# Design review: a nanobody against a PadR-type regulator

The target is a bacterial protein annotated as containing a transcription regulator PadR N-terminal domain. The binder is a 122-residue nanobody.

Target sequence: MPQYSLGEFEELVLLMVAAQHDEAYGVSILEGLEAELGKGLNISAIHVALKRMEDKGFVKSRFGGITEDRGGRRKKYYIVTALGKKILDAQYEVRNSIYKRIPKISFG

Starting nanobody: EVQVVESGGGLVQPGGSLRLSCAASGFSFSSGDINVGWYRQAPGNQHERVAIILPNGFTMYPDSVKGRFTISRDNAKNTGYLQMNSLKSEDTAVYYCATREVRGDEPSTYYWGQGTQVTVSS

Co-folded model of the target and the binder:
């Protein structure tokens, strides 16, 4: 149970990997999240989250081909696994279910 | 010296179209992880991002312009573009192009142009 839950930041990273399907790598994930959140993020935190999710089986990775050289470094791309998508769906369902119960009133 | 210059603004009627250009110099869109973003600011308002295109081609738009605005880039010309269709009076603003390169663990710097005025008025 606990090993299949996502922290808030991990969930955001996993969502962005899914949104950029087949084309997600550390920098593209960072840029996408910074654009959505309107604030700066730390690339090292992205890599930590990706590593942890890869260890849990939520993402898998591949290295880019010869034409994707970036200053002599090959890009490491990430894709969400079936398990990763399943956990995203499960967490969305819980949050969405509770959110729908919020009364349509002005909160003050 | 890195420079970003916007062009293509002007006066247009509601429902009309404009295409903005963002010419960059002092670096190459092809040589790194460069994003291109378009921002706008109306008097008395904060900057609003209206489009961004990431190095991998992924694009993002706020709901206010989704379906009407399209960002693109031509790496060979070092130029970004914003196609704006079905323009509304609320799109009136100064539009700025900003580019950014992210390199590993280091913070990147946004390079902003001077802006180009877009006015939508009947």
């Amino acid at each position: 149970m606990p090993q299949y839950s996502l922290g808030e930041f991990e969930e955001l990273v996993l969502l962005m990997v899914a949104a950029q399907h087949d084309e997600a790598y550390g920098v593209s994930i960072l840029e996408g999240l910074e654009a959505e959140l309107g604030k700066g993020l730390n690339i090292s935190a992205i890599h930590v989250a990706l590593k942890r999710m890869e260890d849990k089986g939520f993402v898998k990775s591949r290295f880019g081909g010869i034409t994707e050289d970036r200053g002599g470094r090959r890009k490491k791309y990430y894709i969400v696994t079936a398990l990763g998508k399943k956990i995203l769906d499960a967490q969305y369902e819980v949050r969405n279910s509770i959110y729908k119960r919020i009364p349509k009133i002005s909160f003050g | 010296e890195v420079q970003v210059v916007e062009s293509g603004g002007g006066l247009v009627q509601p429902g009309g179209s404009l295409r903005l250009s963002c010419a960059a110099s002092g670096f190459s869109f092809s040589s790194g992880d460069i994003n291109v973003g378009w921002y706008r600011q109306a008097p008395g308002n904060q900057h609003e991002r209206v489009a961004i295109i990431l190095p991998n081609g992924f694009t993002m738009y706020p709901d206010s312009v989704k379906g009407r605005f399209t960002i693109s880039r031509d790496n060979a010309k070092n130029t970004g573009y914003l196609q704006m269709n079905s323009l509304k009076s609320e799109d009136t603003a100064v539009y700025y192009c900003a580019t950014r390169e992210v390199r590993g663990d280091e913070p990147s710097t946004y390079y902003w142009g001077q802006g180009t005025q877009v006015t939508v008025s009947s």

The site is largely helical. It centres on the target's V27 to E36 stretch, which carries several glutamates, together with the preceding E23 to Y25 loop and nearby A19, Q20 and K75. Numbering is sequential along each chain and follows no antibody scheme. All structures and binding effects here, however plausible, are predictions rather than measurements.

Each variant is built on and compared with the baseline, meaning the best design so far.

## 1. L54V and F58T

Compared with the baseline, L54V with F58T produces much looser predicted binding. In the starting CDR2, L54 lies against target S28 and E31, while F58 covers target M16, A19 and Q20. Both replacements are shorter and may leave these surfaces less buried, but the variant has no reliable placement to confirm this.

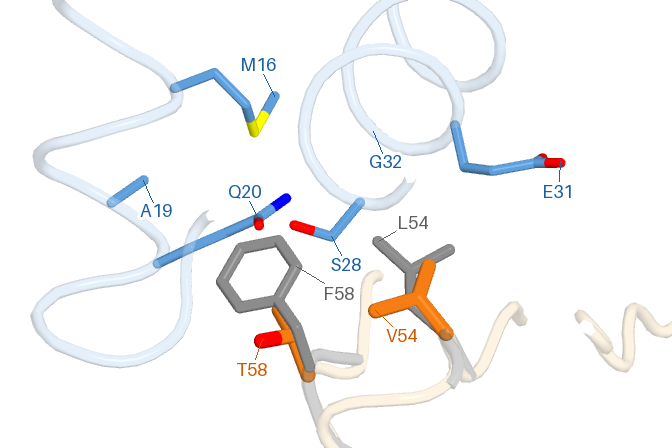
L54V and F58T overlaid on the baseline pose near target M16, Q20 and E31, with old side chains gray, new ones orange and target residues blue. In every panel, a dashed line is a polar contact in that particular model; the text follows the consensus of the predictions, so the two can differ.

## 2. L54N and F58Y

Introducing L54N and F58Y greatly decreases predicted affinity, and no clear binding mode emerges. Asparagine makes the contact with target S28 and E31 polar, and tyrosine adds a hydroxyl to the ring beside target A19 and Q20. Either group could be costly to bury without a partner.

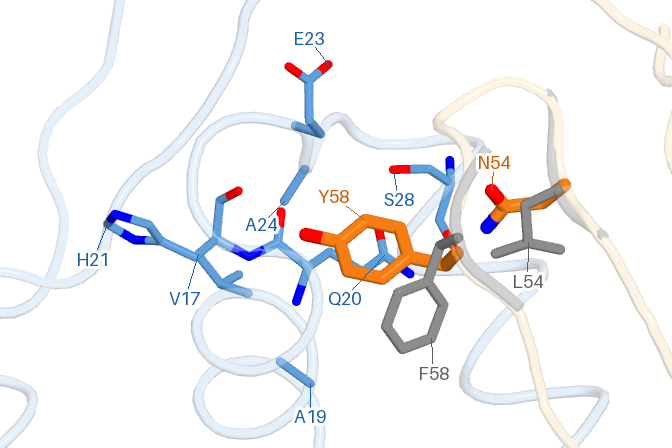
L54N and F58Y overlaid on the baseline pose, with target A19, Q20, E23 and S28.

## 3. N56M and F58K

For the N56M and F58K variant, expected affinity falls sharply. Binder N56 hydrogen-bonds to target Q20 and the backbone of E23, a role methionine cannot fill. Lysine meanwhile swaps the aromatic cover over target A19 for a flexible, charged chain. The resulting complex is uncertain, and the two effects cannot be separated.

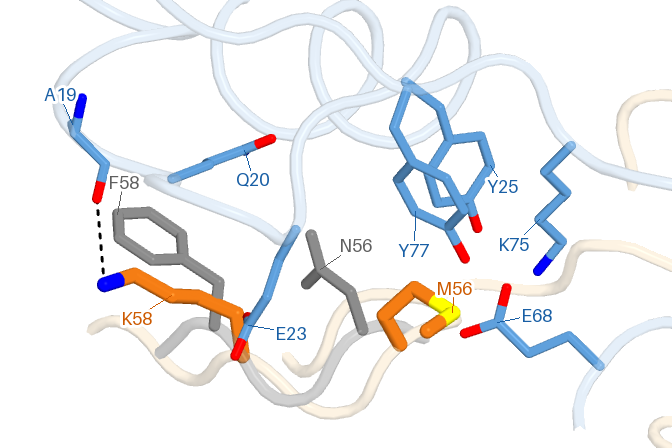
N56M and F58K with target A19, Q20, E23 and Y25.

## 4. N56Y

The complex bearing N56Y is predicted to be far looser than the baseline's. This mutation alone leaves the nanobody without a convincing orientation. The small amide probably suits the spacing between target Q20 and E23, whereas tyrosine adds bulk and holds its polar group much farther out.

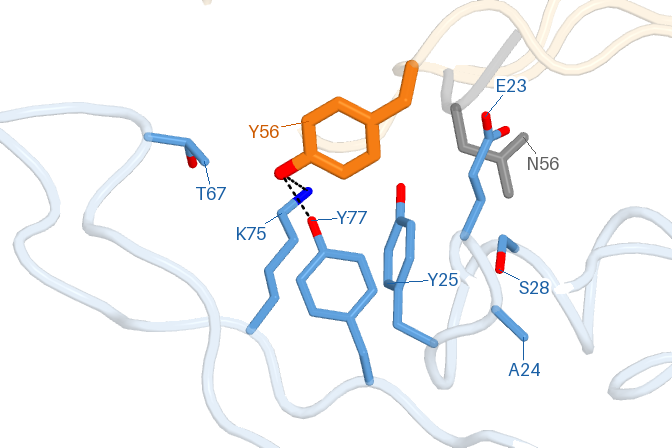
N56Y with target E23, A24, Y25 and S28.

## 5. L54K and R100N

Together, L54K and R100N produce much looser modelled binding. In the baseline's CDR3, R100 forms salt bridges with target E31 and E34, which neutral asparagine cannot make. A lysine at binder position 54, also beside target E31, apparently does not compensate and may do harm itself. The new contacts cannot be assigned.

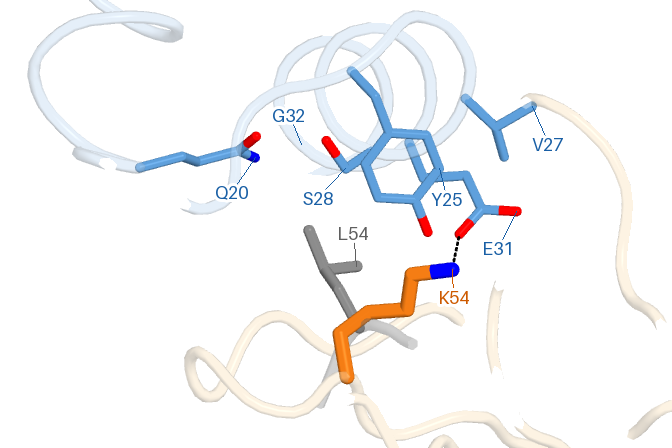
L54K with target S28, E31 and G32.

## 6. D33M

Introducing D33M decreases predicted affinity. This CDR1 aspartate hydrogen-bonds to target Y25 and forms salt bridges with target R70 and K75, a basic patch beside the acidic helix. Methionine offers neither interaction, which plausibly explains the loss, although its own placement is unresolved.

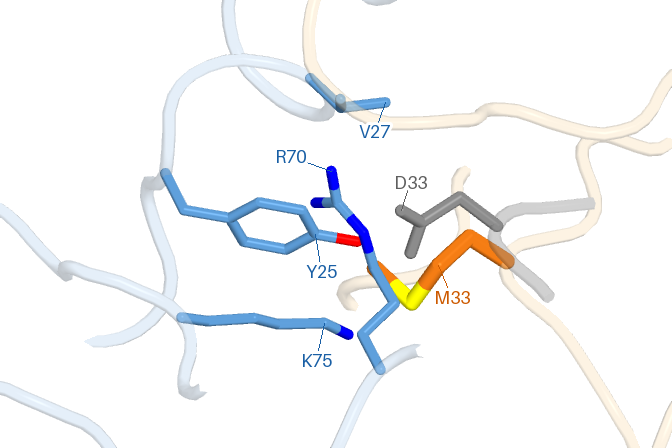
D33M overlaid on the baseline pose, with target Y25, V27, R70 and K75.

## 7. D33M and M60Y

With D33M and M60Y, computed affinity falls steeply, and no dependable structure results. Binder M60 rests on target G32, A35 and E36, where small residues let it approach the helix closely. The drop exceeds that of D33M alone, suggesting that a rigid ring fits there less well than flexible methionine.

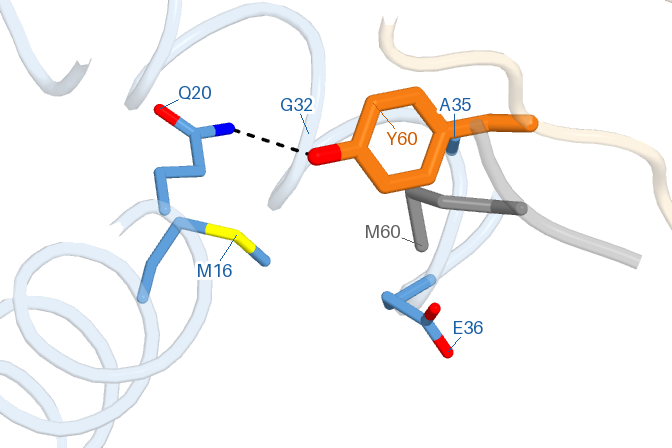
M60Y with target G32, A35 and E36.

## 8. D33Y and V102Y

The complex carrying D33Y and V102Y is expected to be much looser. The binder gives up the charge facing target R70 and K75, and a large ring replaces the compact valine touching target V27. Lost charge pairing and crowding are both possible causes, but the geometry is too uncertain to decide.

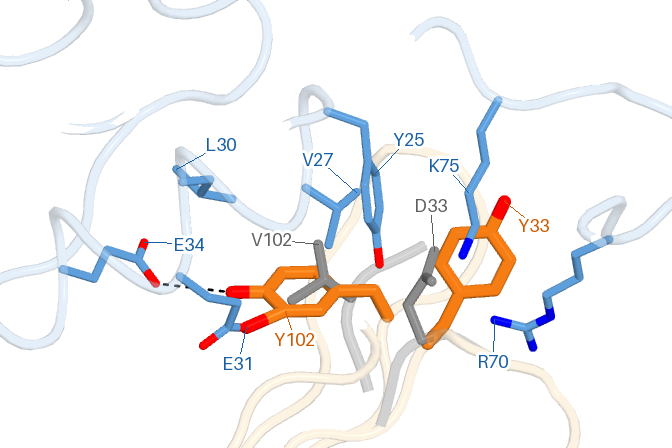
D33Y and V102Y with target Y25, V27, E31 and K75.

## 9. N35R and F58I

Relative to the baseline, N35R with F58I gives far weaker predicted binding. Binder N35 hydrogen-bonds to target E31, and arginine, though complementary in charge, may be too long for that gap. Isoleucine keeps binder position 58 hydrophobic but removes its flat ring. Without a trustworthy pose, neither mutation can be singled out.

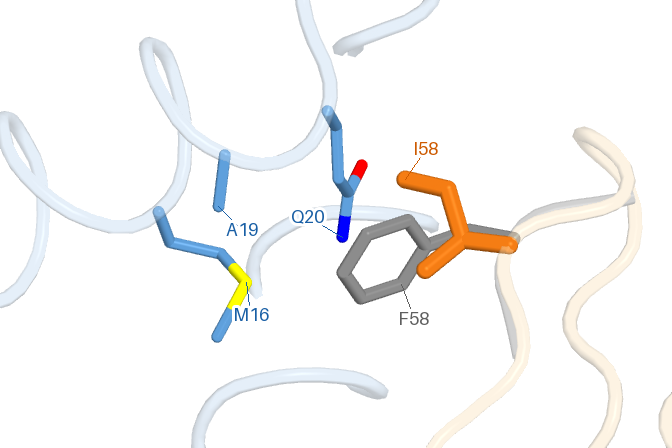
F58I overlaid on the baseline pose, with target M16, A19 and Q20.

## 10. D33K

Introducing D33K greatly lowers expected affinity and leaves the binding mode undefined. In the baseline arrangement, lysine would bring a positive charge toward target R70 and K75. Repulsion would explain why reversing the charge costs more than removing it with methionine.

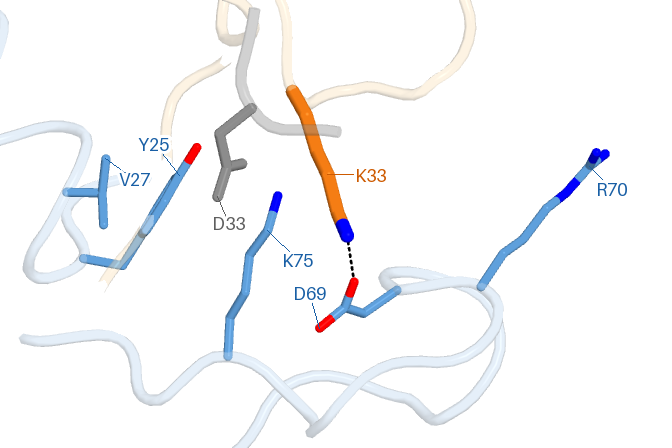
D33K with target Y25, D69, R70 and K75.

## 11. R100K and G104E

For the R100K and G104E variant, predicted affinity rises. Binder K100 keeps the salt bridge to target E31 but lacks arginine's bridge to E34. Where G104 has no stable contact, binder E104 lies against target V27 and I43 and hydrogen-bonds to H47.

Glutamate can offer its methylene groups to a nonpolar surface and its carboxylate to a histidine. This wider CDR3 footprint may underlie the gain, although neither mutation is tested alone. Both are carried into the new baseline.

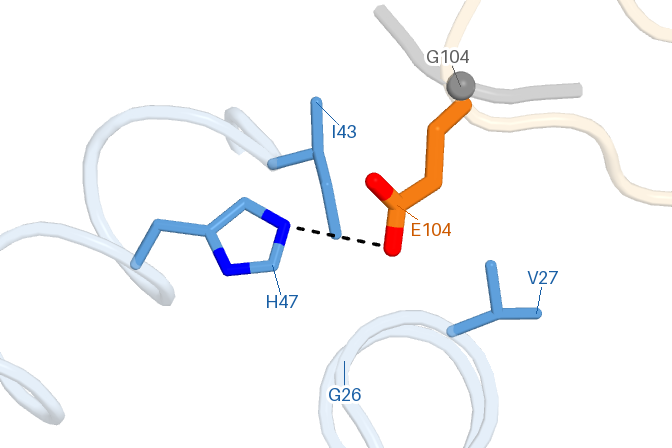
G104E with target V27, I43 and H47.

## 12. P55S

The complex bearing P55S is predicted to be tighter than the baseline's. Proline only grazes target Y25, whereas serine hydrogen-bonds to target Y25 and E31 and also reaches E31 through its backbone. Replacing proline supplies both a hydroxyl and a backbone NH, donors that probably suit this carboxylate.

Nearby contacts shift too. Binder D33, I52 and N56 now touch target V27, A35 and S28, respectively, while binder F58 leaves target M16 and K100 loses its bridge to target E31. P55S joins the baseline.

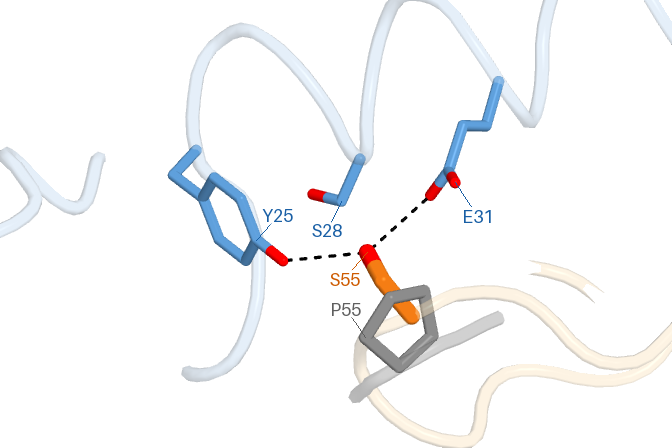
P55S with target Y25, S28 and E31.

## 13. D33Y and E104G

Combining D33Y with E104G produces looser modelled binding. Binder Y33 touches target Y25, V27 and K75 and hydrogen-bonds to D69, but the salt bridge to K75 is gone. Binder G104 gives up target V27 and H47, merely brushing L30 and I43.

Binder N35 also loses target E31, and N56 loses a hydrogen bond to target S28. Gains elsewhere, including a salt bridge from binder R49 to target E36, seem too small to offset these losses.

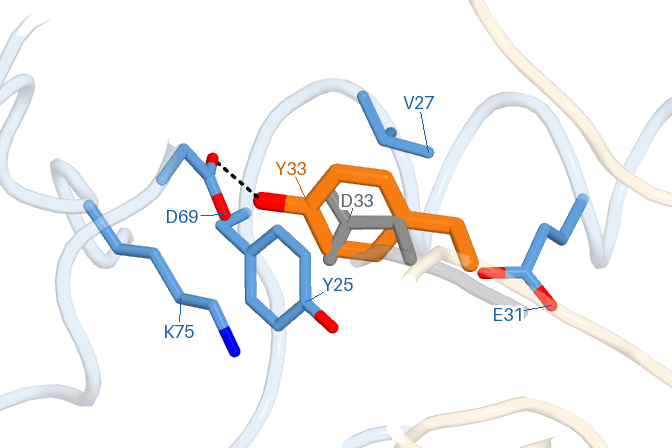
D33Y with target Y25, V27, D69 and K75.

## 14. L54V and E104D

Introducing L54V and E104D sharply decreases computed affinity. Binder V54 still touches target E31, and D104 keeps the hydrogen bond to target H47 but no longer reaches V27. Binder R49 loses its bond to the target's A35 backbone, and V102 its contact with target E31.

These modest changes do not fully explain so large a drop. Both variants containing L54V fare much worse, which casts suspicion on it without isolating it.

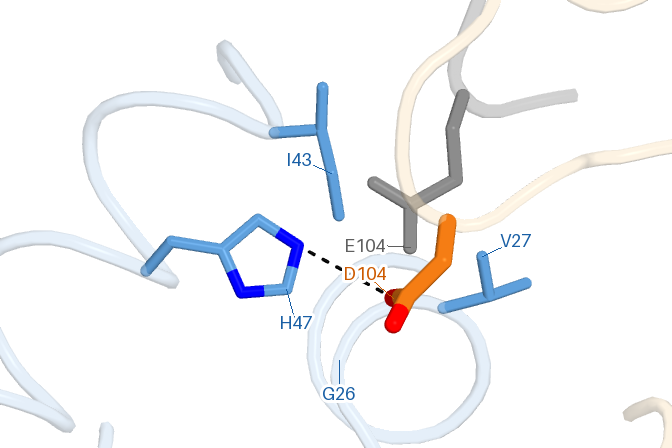
E104D with target V27, I43 and H47.

## 15. V102T

For V102T, predicted affinity stays about level. Threonine has nearly the shape of valine and keeps the contact with target V27, though not with E31. Size may therefore matter more here than strict hydrophobicity. The baseline retains valine.

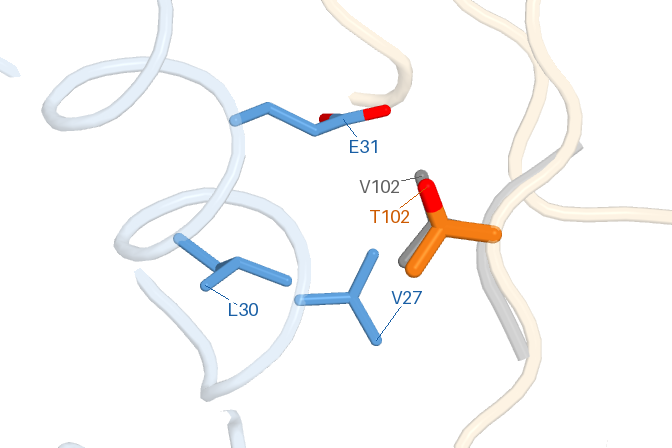
V102T with target V27, L30 and E31.

## 16. D33W

The complex with D33W is expected to be looser than the baseline's. Tryptophan touches target V27 but loses Y25 and the salt bridge to K75, and binder N35, I52 and N56 each lose some packing. Binder R49 again pairs with target E36, and V102 reaches target L30, yet these gains apparently cannot replace the aspartate's polar interactions.

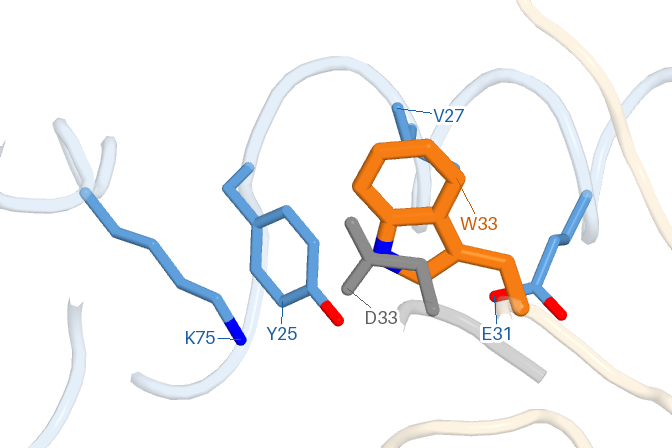
D33W with target Y25, V27, E31 and K75.

## The final design and what the target favors

The best design carries P55S, R100K and G104E. It is predicted to bind far better than the starting nanobody, with moderate confidence in the modelled interface.

Final nanobody: EVQVVESGGGLVQPGGSLRLSCAASGFSFSSGDINVGWYRQAPGNQHERVAIILSNGFTMYPDSVKGRFTISRDNAKNTGYLQMNSLKSEDTAVYYCATKEVREDEPSTYYWGQGTQVTVSS

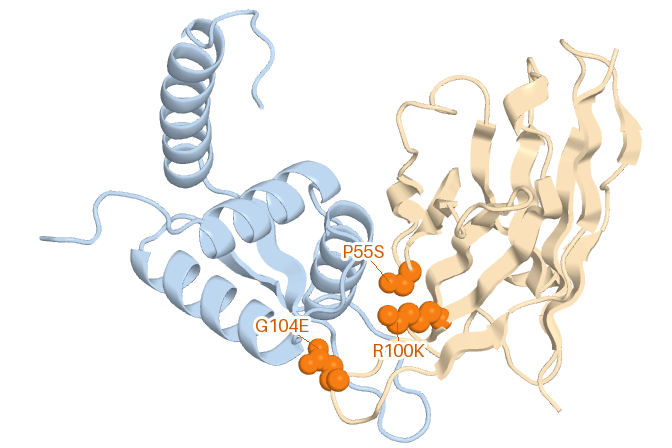
The whole final complex, with the target pale blue, the binder pale orange and the side chains changed by P55S, R100K and G104E as orange spheres.

The predictions favor small hydrogen-bonding side chains around the target's acidic helix and the adjoining loop. Binder N35 and S55 engage target E31, S55 also bonds to target Y25, and N56 links target Q20, E23 and S28. Charges are best matched locally, with binder D33 facing target K75 and binder K100 pairing with target E34 in the final model. At binder position 104, the favored design has a glutamate, long enough to reach both target V27 and H47.

Binder I52, L54, F58 and M60 supply nonpolar cover, while framework R49 holds the target's A35 backbone. The case for keeping L54, F58 and M60 rests on paired mutations only. Binder position 102 accepts a compact valine or threonine against target V27.

The predictions argue against hydrophobic, aromatic or especially positive replacements for binder D33, proline at 55 and tyrosine at 56. More tentatively, they discourage shortening the side chains at 54 and 58 or making them polar.